# Reading a minibinder interface on a bacterial putative restriction endonuclease domain

An arginine on a short helical stretch, with a second arginine beside it, marks one end of the binding site on this target, a bacterial protein containing a putative restriction endonuclease domain. All structures and outcomes here are computed rather than measured, and each effect rests on how a predicted interface scores.

Target sequence: MAVQALPQKITYEEWLQMPETNQPCEIIDGEIKMSPAPNLLHQFLVGEISALLREIVHKDRGVVLTSPVDVIVSRSPFKTRQPDIMVVLFRESGWQNLQAVLEAPSGEVVPDLVVEVLSPSERRQSVEEKIEDYRRIGVREFWLVSPEAETVEVLRLGEAGIERIGLYGRGDIVRSELLPECQIDTNRLFA

Starting binder: MIIESDDKEKLKEIAEELEEEGLIEILEVEEDEDDVLIYVKPKDKNKVAKKLYSINTTYIRSPD

The predicted pose of the binder on its target:
Amino acid sequence: MAVQALPQKITYEEWLQMPETNQPCEIIDGEIKMSPAPNLLHQFLVGEISALLREIVHKDRGVVLTSPVDVIVSRSPFKTRQPDIMVVLFRESGWQNLQAVLEAPSGEVVPDLVVEVLSPSERRQSVEEKIEDYRRIGVREFWLVSPEAETVEVLRLGEAGIERIGLYGRGDIVRSELLPECQIDTNRLFA
Amino acid sequence: MIIESDDKEKLKEIAEELEEEGLIEILEVEEDEDDVLIYVKPKDKNKVAKKLYSINTTYIRSPD
């Protein structure tokens, strides 16, 4: 039996030819970086948040997708991210409807909102690099969820930089500039 | 609870203040080249987190 060696530097074109996988992996500086399976609390929070977001984001307005889903954040050097949750809002100057999003080439859809649930192994510098990657490609709002702190931090991502626009913990209601209807009860979320 | 920041002296100062107030128990302090990591046992996780976030950008995660 042959052991398949991983490519040292994966290009965008090579990545497009790779078979689909259900394992979490990102391409960082052309290398495949595998992640361990998230713990159950992580998966529970992703499920709860995505369900609440789907109540707000109807299919004629946008789409809510959960990991594994690829987002290209740099073509050279080639880098991808797999957000825990991404939201795409339909716009004439962007992705216009659900069919356009679902038919898009792998990794080409840029979300408007990314939600990340912080894992125990993730260090500050790694989180900051991830947020900057999303800012650079035009993601407009980013939520950092800390299971340990029981908080949701809401960031505005723009050309001028990154701005915290909300920090929500127990007793608070999560608000979003991008989704004015958002009213997520943190006591229910972190029950 | 692990509290992480690149502002090492400020995070140490704040952690000592919180311990003096009885809000945390400091278990261990580790430093690497870029960051300090303070391992704590909080009395009230959300109250402690809100105080820490109100000061500077810090990251709060579970122990590895």
């Amino acid at each position: 039996m042959a052991v398949q060696a991983l490519p040292q530097k994966i290009t965008y074109e090579e990545w497009l030819q790779m078979p689909e996988t259900n394992q979490p992996c990102e391409i960082i500086d052309g290398e495949i970086k595998m992640s361990p399976a998230p713990n159950l609390l992580h998966q529970f929070l992703v499920g709860e948040i995505s369900a609440l977001l789907r109540e707000i984001v109807h299919k004629d307005r946008g789409v809510v997708l959960t990991s594994p889903v690829d987002v290209i954040v740099s073509r050279s050097p080639f880098k991808t991210r797999q957000p825990d949750i991404m939201v795409v809002l339909f716009r004439e100057s962007g992705w216009q409807n659900l069919q356009a999003v679902l038919e898009a080439p792998s990794g080409e859809v840029v979300p408007d909102l990314v939600v990340e649930v912080l894992s125990p192994s993730e260090r500050r510098q790694s989180v900051e690099e991830k947020i900057e990657d999303y800012r650079r490609i035009g993601v407009r709002e980013f939520w950092l969820v800390s299971p340990e702190a029981e908080t949701v931090e809401v960031l505005r991502l723009g050309e001028a930089g990154i701005e915290r626009i909300g920090l929500y913990g127990r007793g608070d209601i999560v608000r979003s500039e991008l989704l004015p209807e958002c009213q997520i009860d943190t006591n229910r979320l972190f029950a | 609870m692990i509290i992480e920041s690149d502002d090492k002296e400020k995070l140490k100062e704040i952690a000592e203040e919180l311990e003096e107030e009885g809000l945390i128990e400091i278990l261990e302090v580790e430093e690497d080249e870029d960051d300090v990591l303070i391992y704590v046992k909080p009395k009230d996780k959300n109250k402690v987190a809100k105080k820490l976030y109100s000061i500077n950008t810090t990251y709060i995660r579970s122990p590895d």

The binder has 64 residues, so every residue numbered above 100 is the target's. The helical arginine is Arg124, and its neighbour is Arg123. The site continues across a loop bearing Glu148 and Ala149 to strands bearing Glu153, Arg164 and Leu167. Each mutant is made from, and compared with, the best design so far, called the template.

## The arginine pair and the binder's second helix

What happens on changing Glu4 to Leu, Asp35 to Glu, Lys45 to Tyr and Ala49 to Leu? Predicted binding is far weaker. In the template, Glu4 forms a salt bridge with Arg123, Asp35 with both arginines and Lys45 with Glu148, while Ala49 rests against Ala149. The mutant cannot be placed reliably, so lost charge pairs and crowding at Ala149 are only possible causes.

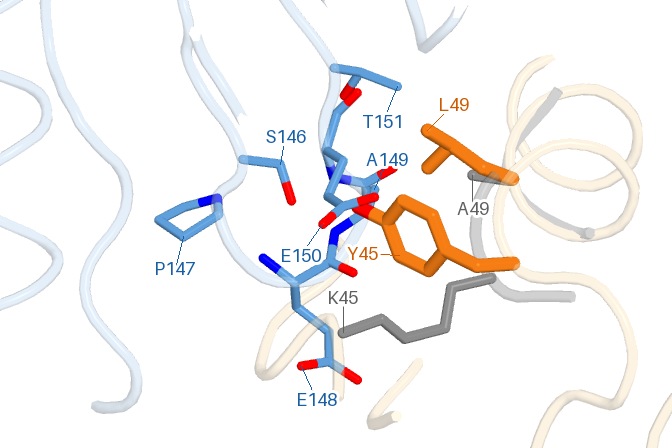
Lys45 to Tyr and Ala49 to Leu, laid onto the template's pose near Glu148 and Ala149, with old side chains gray, new ones orange and target residues blue. In every panel, a dashed line is a polar contact in that particular model; some don't hold up in repeat predictions, and the text doesn't count them.

How does a mutant with Asp35 to Glu, Tyr53 to His, Tyr59 to Phe and Arg61 to Phe fare? It is inferior by the score. The template's Tyr53 lies against Thr151 and Leu167, Tyr59 against Arg124, Val127, Glu128 and Leu144, and Arg61 hydrogen-bonds to the backbone of Pro120 and Glu122. Phe61 cannot make those bonds, histidine offers a smaller ring, and Glu35 lengthens an acid already paired with the arginines. Any of these could matter, but the new arrangement is uncertain.

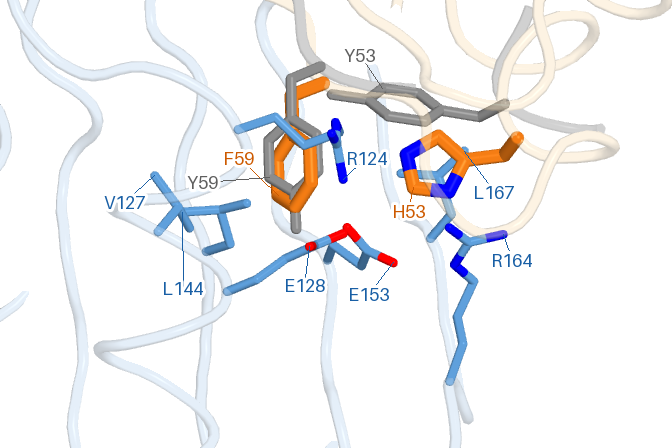
Tyr53 to His and Tyr59 to Phe, with target Arg124, Val127, Arg164 and Leu167.

What about Glu4 to Gln with Tyr59 to Asp? The predicted loss is large, and no dependable pose emerges. Glutamine lacks the charge that pairs Glu4 with Arg123. Aspartate replaces a ring beside Val127 and Leu144 with a short acid, which Glu128 may also repel.

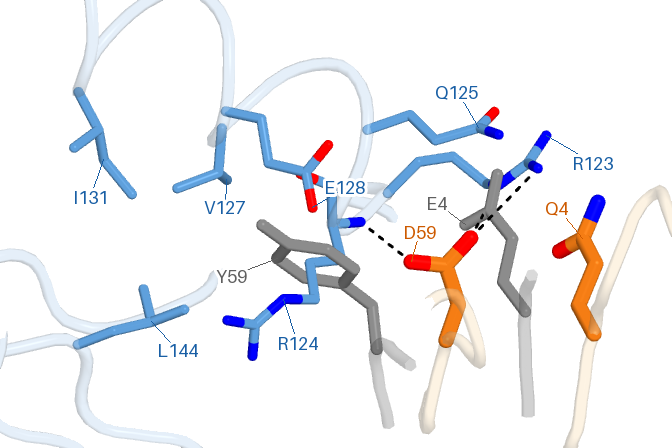
Tyr59 to Asp and Glu4 to Gln, with target Arg123, Arg124, Val127 and Glu128.

What follows from Ala49 to Pro and Lys50 to Arg? Predicted binding is weaker, with the binder's position unresolved. Ala49 touches Ala149, while Lys50 pairs with Asp172 and hydrogen-bonds to the Arg170 backbone. Arginine keeps the charge but changes its geometry. Proline, lacking a backbone amide hydrogen, may distort the helix carrying both residues.

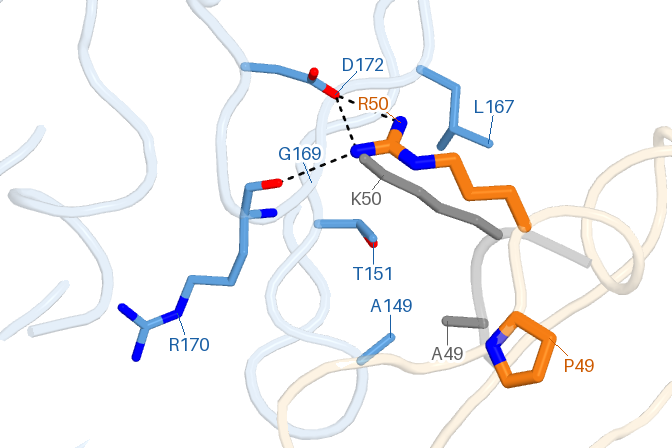
Lys50 to Arg and Ala49 to Pro, with target Ala149, Arg170 and Asp172.

How do Tyr53 to Ala and Ile60 to Gln affect the design? By the score it becomes far inferior. Alanine removes the ring covering Thr151 and Leu167, and glutamine puts a polar group where Ile60 meets Glu148 and Ala149. Reduced nonpolar contact is a plausible cause, though there is no trustworthy pose to check.

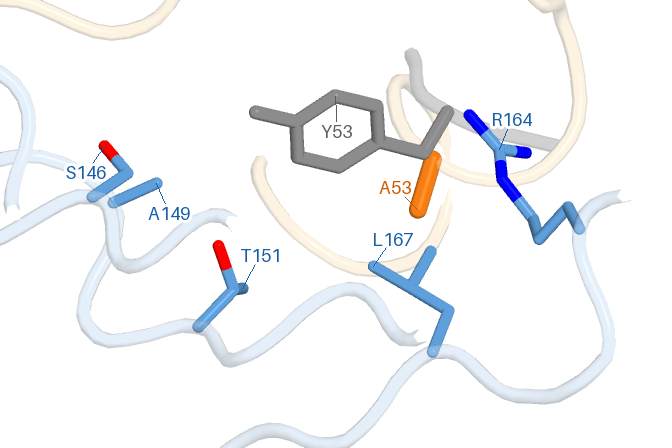
Tyr53 to Ala, laid onto the template's pose near target Thr151, Arg164 and Leu167.

What is the effect of Asn46 to Pro with Thr58 to Val? There is a predicted gain, and this mutant becomes the template. Asn46 lies against Gly169 and Arg170 and hydrogen-bonds to the latter's backbone, whereas Pro46 only grazes Arg170. Neither residue at position 58 holds a steady target contact. Tyr59 gains a hydrogen bond to Glu128, so the benefit may be indirect; contacts at the mutated positions do not explain it.

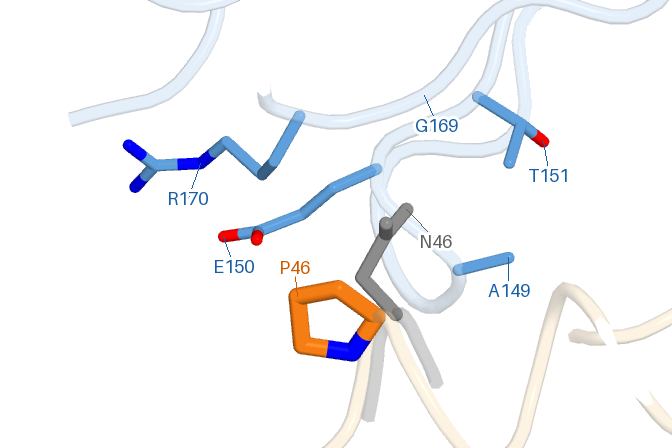
Asn46 to Pro, with target Gly169 and Arg170.

## Around the target helix

Where do Ile55 to Tyr and Tyr59 to Lys lead? They bring a large predicted loss and leave the docking uncertain. Ile55 only brushes Arg164, but Tyr59 sits among Arg124, Val127 and Leu144 and bonds to Glu128. Lysine could in principle pair with that glutamate, yet it probably replaces the ring's broad surface poorly. Added bulk at position 55 may also contribute.

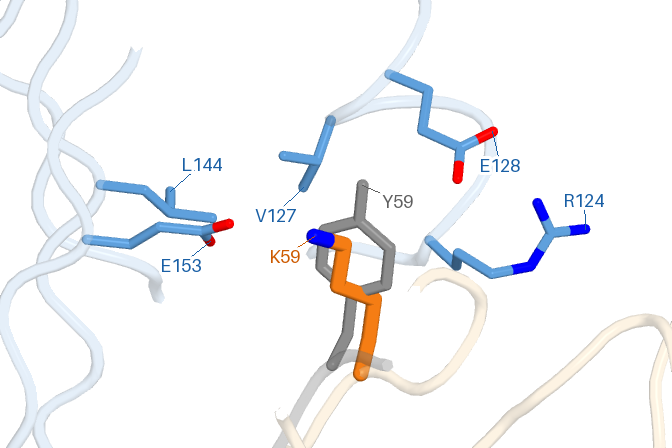
Tyr59 to Lys, with target Arg124, Val127, Glu128 and Leu144.

How does the template respond to Asp6 to Glu and Asp35 to Asn? Predicted binding is much weaker. Both aspartates form salt bridges with Arg124, and Asp35 also reaches Arg123. Glutamate keeps its charge while asparagine is neutral, making position 35 the likelier cause, although the mutant has no reliable structure to confirm this.

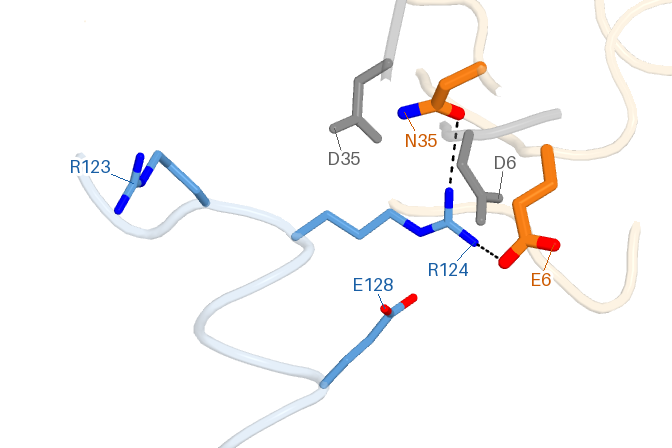
Asp6 to Glu and Asp35 to Asn, with target Arg123 and Arg124.

And Glu4 to Asn with Pro63 to Ile? The mutant is far inferior by the score and cannot be confidently placed. Glu4 pairs with Arg123 and hydrogen-bonds to the Arg124 backbone, while Pro63 hardly meets Pro120. The shorter, neutral asparagine cannot keep the salt bridge, and replacing proline may loosen the binder's tail.

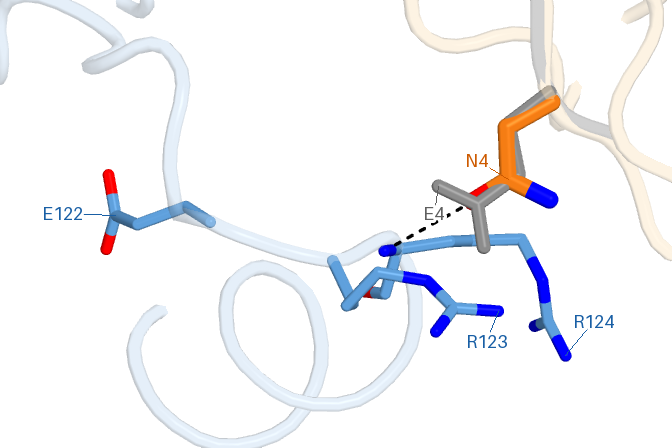
Glu4 to Asn, with target Glu122, Arg123 and Arg124.

## The target strands and neighbouring loops

What comes of Tyr53 to Trp and Thr57 to Asp? Predicted binding is far stronger, and both mutations enter the template. Tyr53 touches Leu167 and hydrogen-bonds to Thr151. Trp53 instead bonds to Glu153 and spreads across Glu153, Arg164, Gly166 and Leu167, keeping the backbone hydrogen bond to Arg164. Glycine has no side chain, which plausibly leaves room for the larger ring.

Meanwhile, Asp57 trades threonine's glancing contact with Glu128 for a salt bridge and a backbone hydrogen bond to Arg124. Met1, Lys45 and Lys50 gain contacts, while Glu4 lets go of Arg123 and the Arg124 backbone. Both mutations look suitable, and neither can be credited alone.

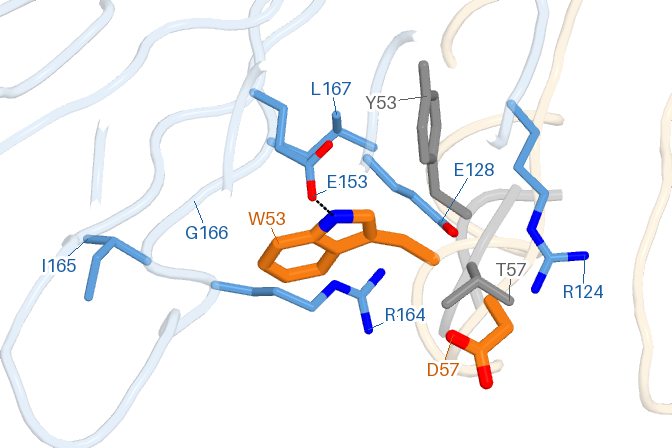
Tyr53 to Trp and Thr57 to Asp, with target Arg124, Glu153, Arg164, Gly166 and Leu167.

How do Ser5 to Thr, Asp6 to Glu, Glu21 to Leu and Ser62 to Thr perform together? The mutant is superior by the score, so all four are carried forward. Asp6 scarcely reaches Arg124 in this template, whereas the longer Glu6 forms a salt bridge. Thr62 keeps serine's contact with Pro120 and hydrogen bond to Glu148, though it no longer packs against that glutamate. Ile60 now does, and Lys45 loses its salt bridge there. Thr5 and Leu21 have no steady target contacts.

Glu6's reach is a reasonable explanation, but it is not isolated. The same mutation appears in the earlier loss alongside Asp35 to Asn, suggesting that its partner or the older template is responsible there.

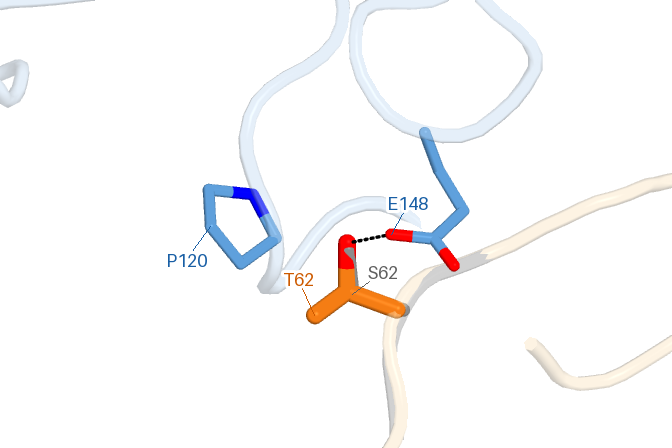
Ser62 to Thr, with target Pro120 and Glu148.

What results from Asp57 to Glu, Arg61 to His, Thr62 to Ala and Pro63 to Leu? A large predicted loss follows. Position 57 gives up its salt bridge with Arg124 and now sits near the like-charged Glu128. Ala62 touches Glu148 without threonine's hydrogen bond, Leu63 makes no steady contact, and Trp53 loses its bond to Glu153. These changes seem to outweigh the apparent benefits: His61 removes a positive charge beside Arg123, contacts Leu118 and bonds to the Glu122 backbone, while Glu4 regains Arg123.

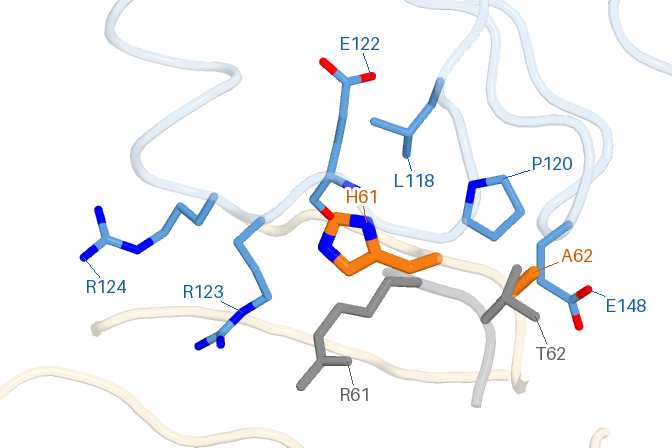
Arg61 to His and Thr62 to Ala, with target Leu118, Glu122, Arg123 and Glu148.

What if the mutations are Glu4 to Tyr, Asp57 to Trp, Ile60 to Trp and Thr62 to His? Predicted binding is far weaker, with no well-defined pose. Two acids that pair with Arg124 disappear. Larger rings also replace Ile60, beside Glu148 and Ala149, and Thr62, beside Pro120 and Glu148. Lost charge and crowding may both contribute.

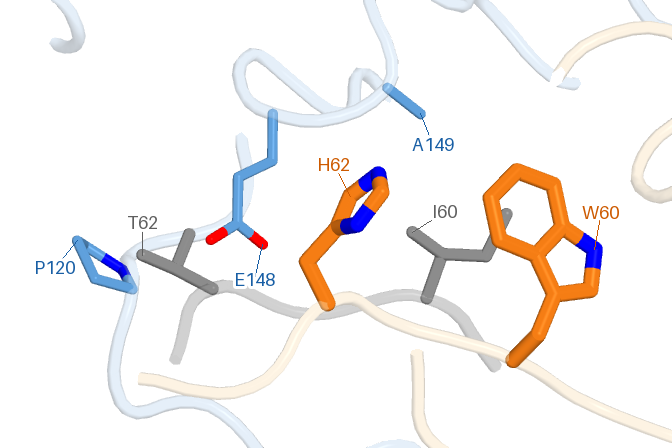
Ile60 to Trp and Thr62 to His, with target Pro120, Glu148 and Ala149.

How does Met1 to Asn with Ile60 to Tyr compare? It is far inferior by the score, and its placement is unsettled. Met1 lies along Glu148 and makes a backbone hydrogen bond to it, while Ile60 covers the same target loop. Asparagine offers less nonpolar surface, and tyrosine may fit poorly. Glutamine, tryptophan and tyrosine at position 60 all accompany losses, hinting at a preference for a compact hydrophobic residue, though none is tested alone.

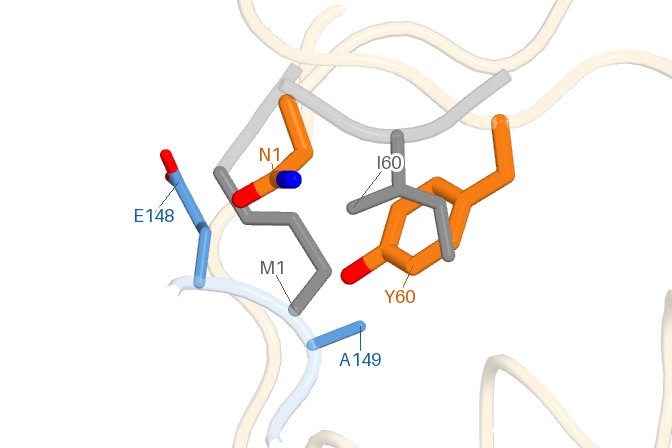
Ile60 to Tyr and Met1 to Asn, with target Glu148 and Ala149.

What do Trp53 to Tyr and Asn56 to Tyr do? They cause a large predicted loss, and the new contacts cannot be read with confidence. The mutant gives up the indole that spans Gly166 and bonds to Glu153, along with the asparagine that bonds to Arg164. Earlier templates accommodate Tyr53, so the bulky Tyr56 may share responsibility.

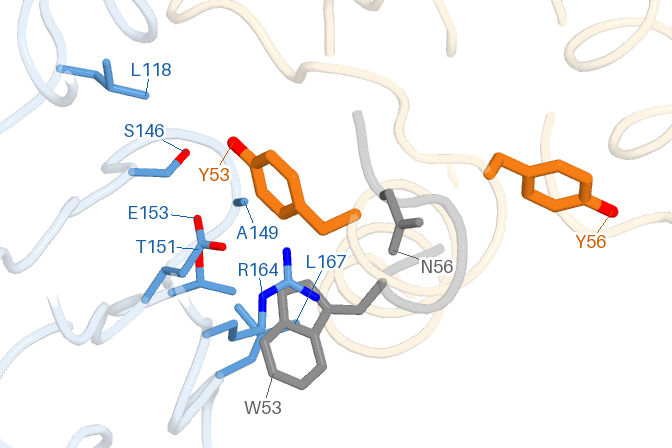
Trp53 to Tyr and Asn56 to Tyr, with target Thr151, Glu153, Arg164 and Leu167.

## The whole interface

The best design is far superior to the start by the score, and its predicted interface is confident. It carries Ser5 to Thr, Asp6 to Glu, Glu21 to Leu, Asn46 to Pro, Tyr53 to Trp, Thr57 to Asp, Thr58 to Val and Ser62 to Thr.

Final binder: MIIETEDKEKLKEIAEELEELGLIEILEVEEDEDDVLIYVKPKDKPKVAKKLWSINDVYIRTPD

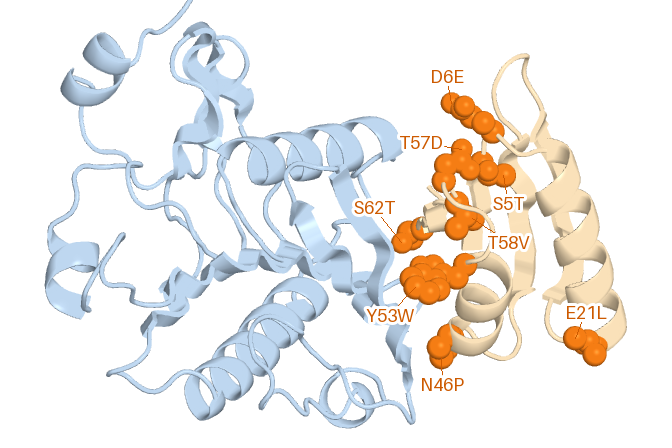
The final complex, with the target pale blue, the binder pale orange and side chains that differ from the start as orange spheres.

The predictions favor a binder that surrounds Arg124 with acids, here Glu4, Glu6, Asp35 and Asp57. They also favor two aromatic anchors: Trp53 across Gly166 and Leu167, bonded to Glu153, and Tyr59 against Leu118, Val127 and the arginine pair. Along the Glu148 loop, they favor nonpolar Met1 and Ile60 and a small hydroxyl side chain at position 62. Lys50 pairing with Asp172 and Asn56 bonding to Arg164 add polar support.

Predicted losses accompany neutralizing the acids, lengthening Asp57 toward Glu128, removing either aromatic ring, placing proline at position 49, and putting bulky or polar residues at position 60. Because every mutant combines mutations, each of these preferences remains an inference.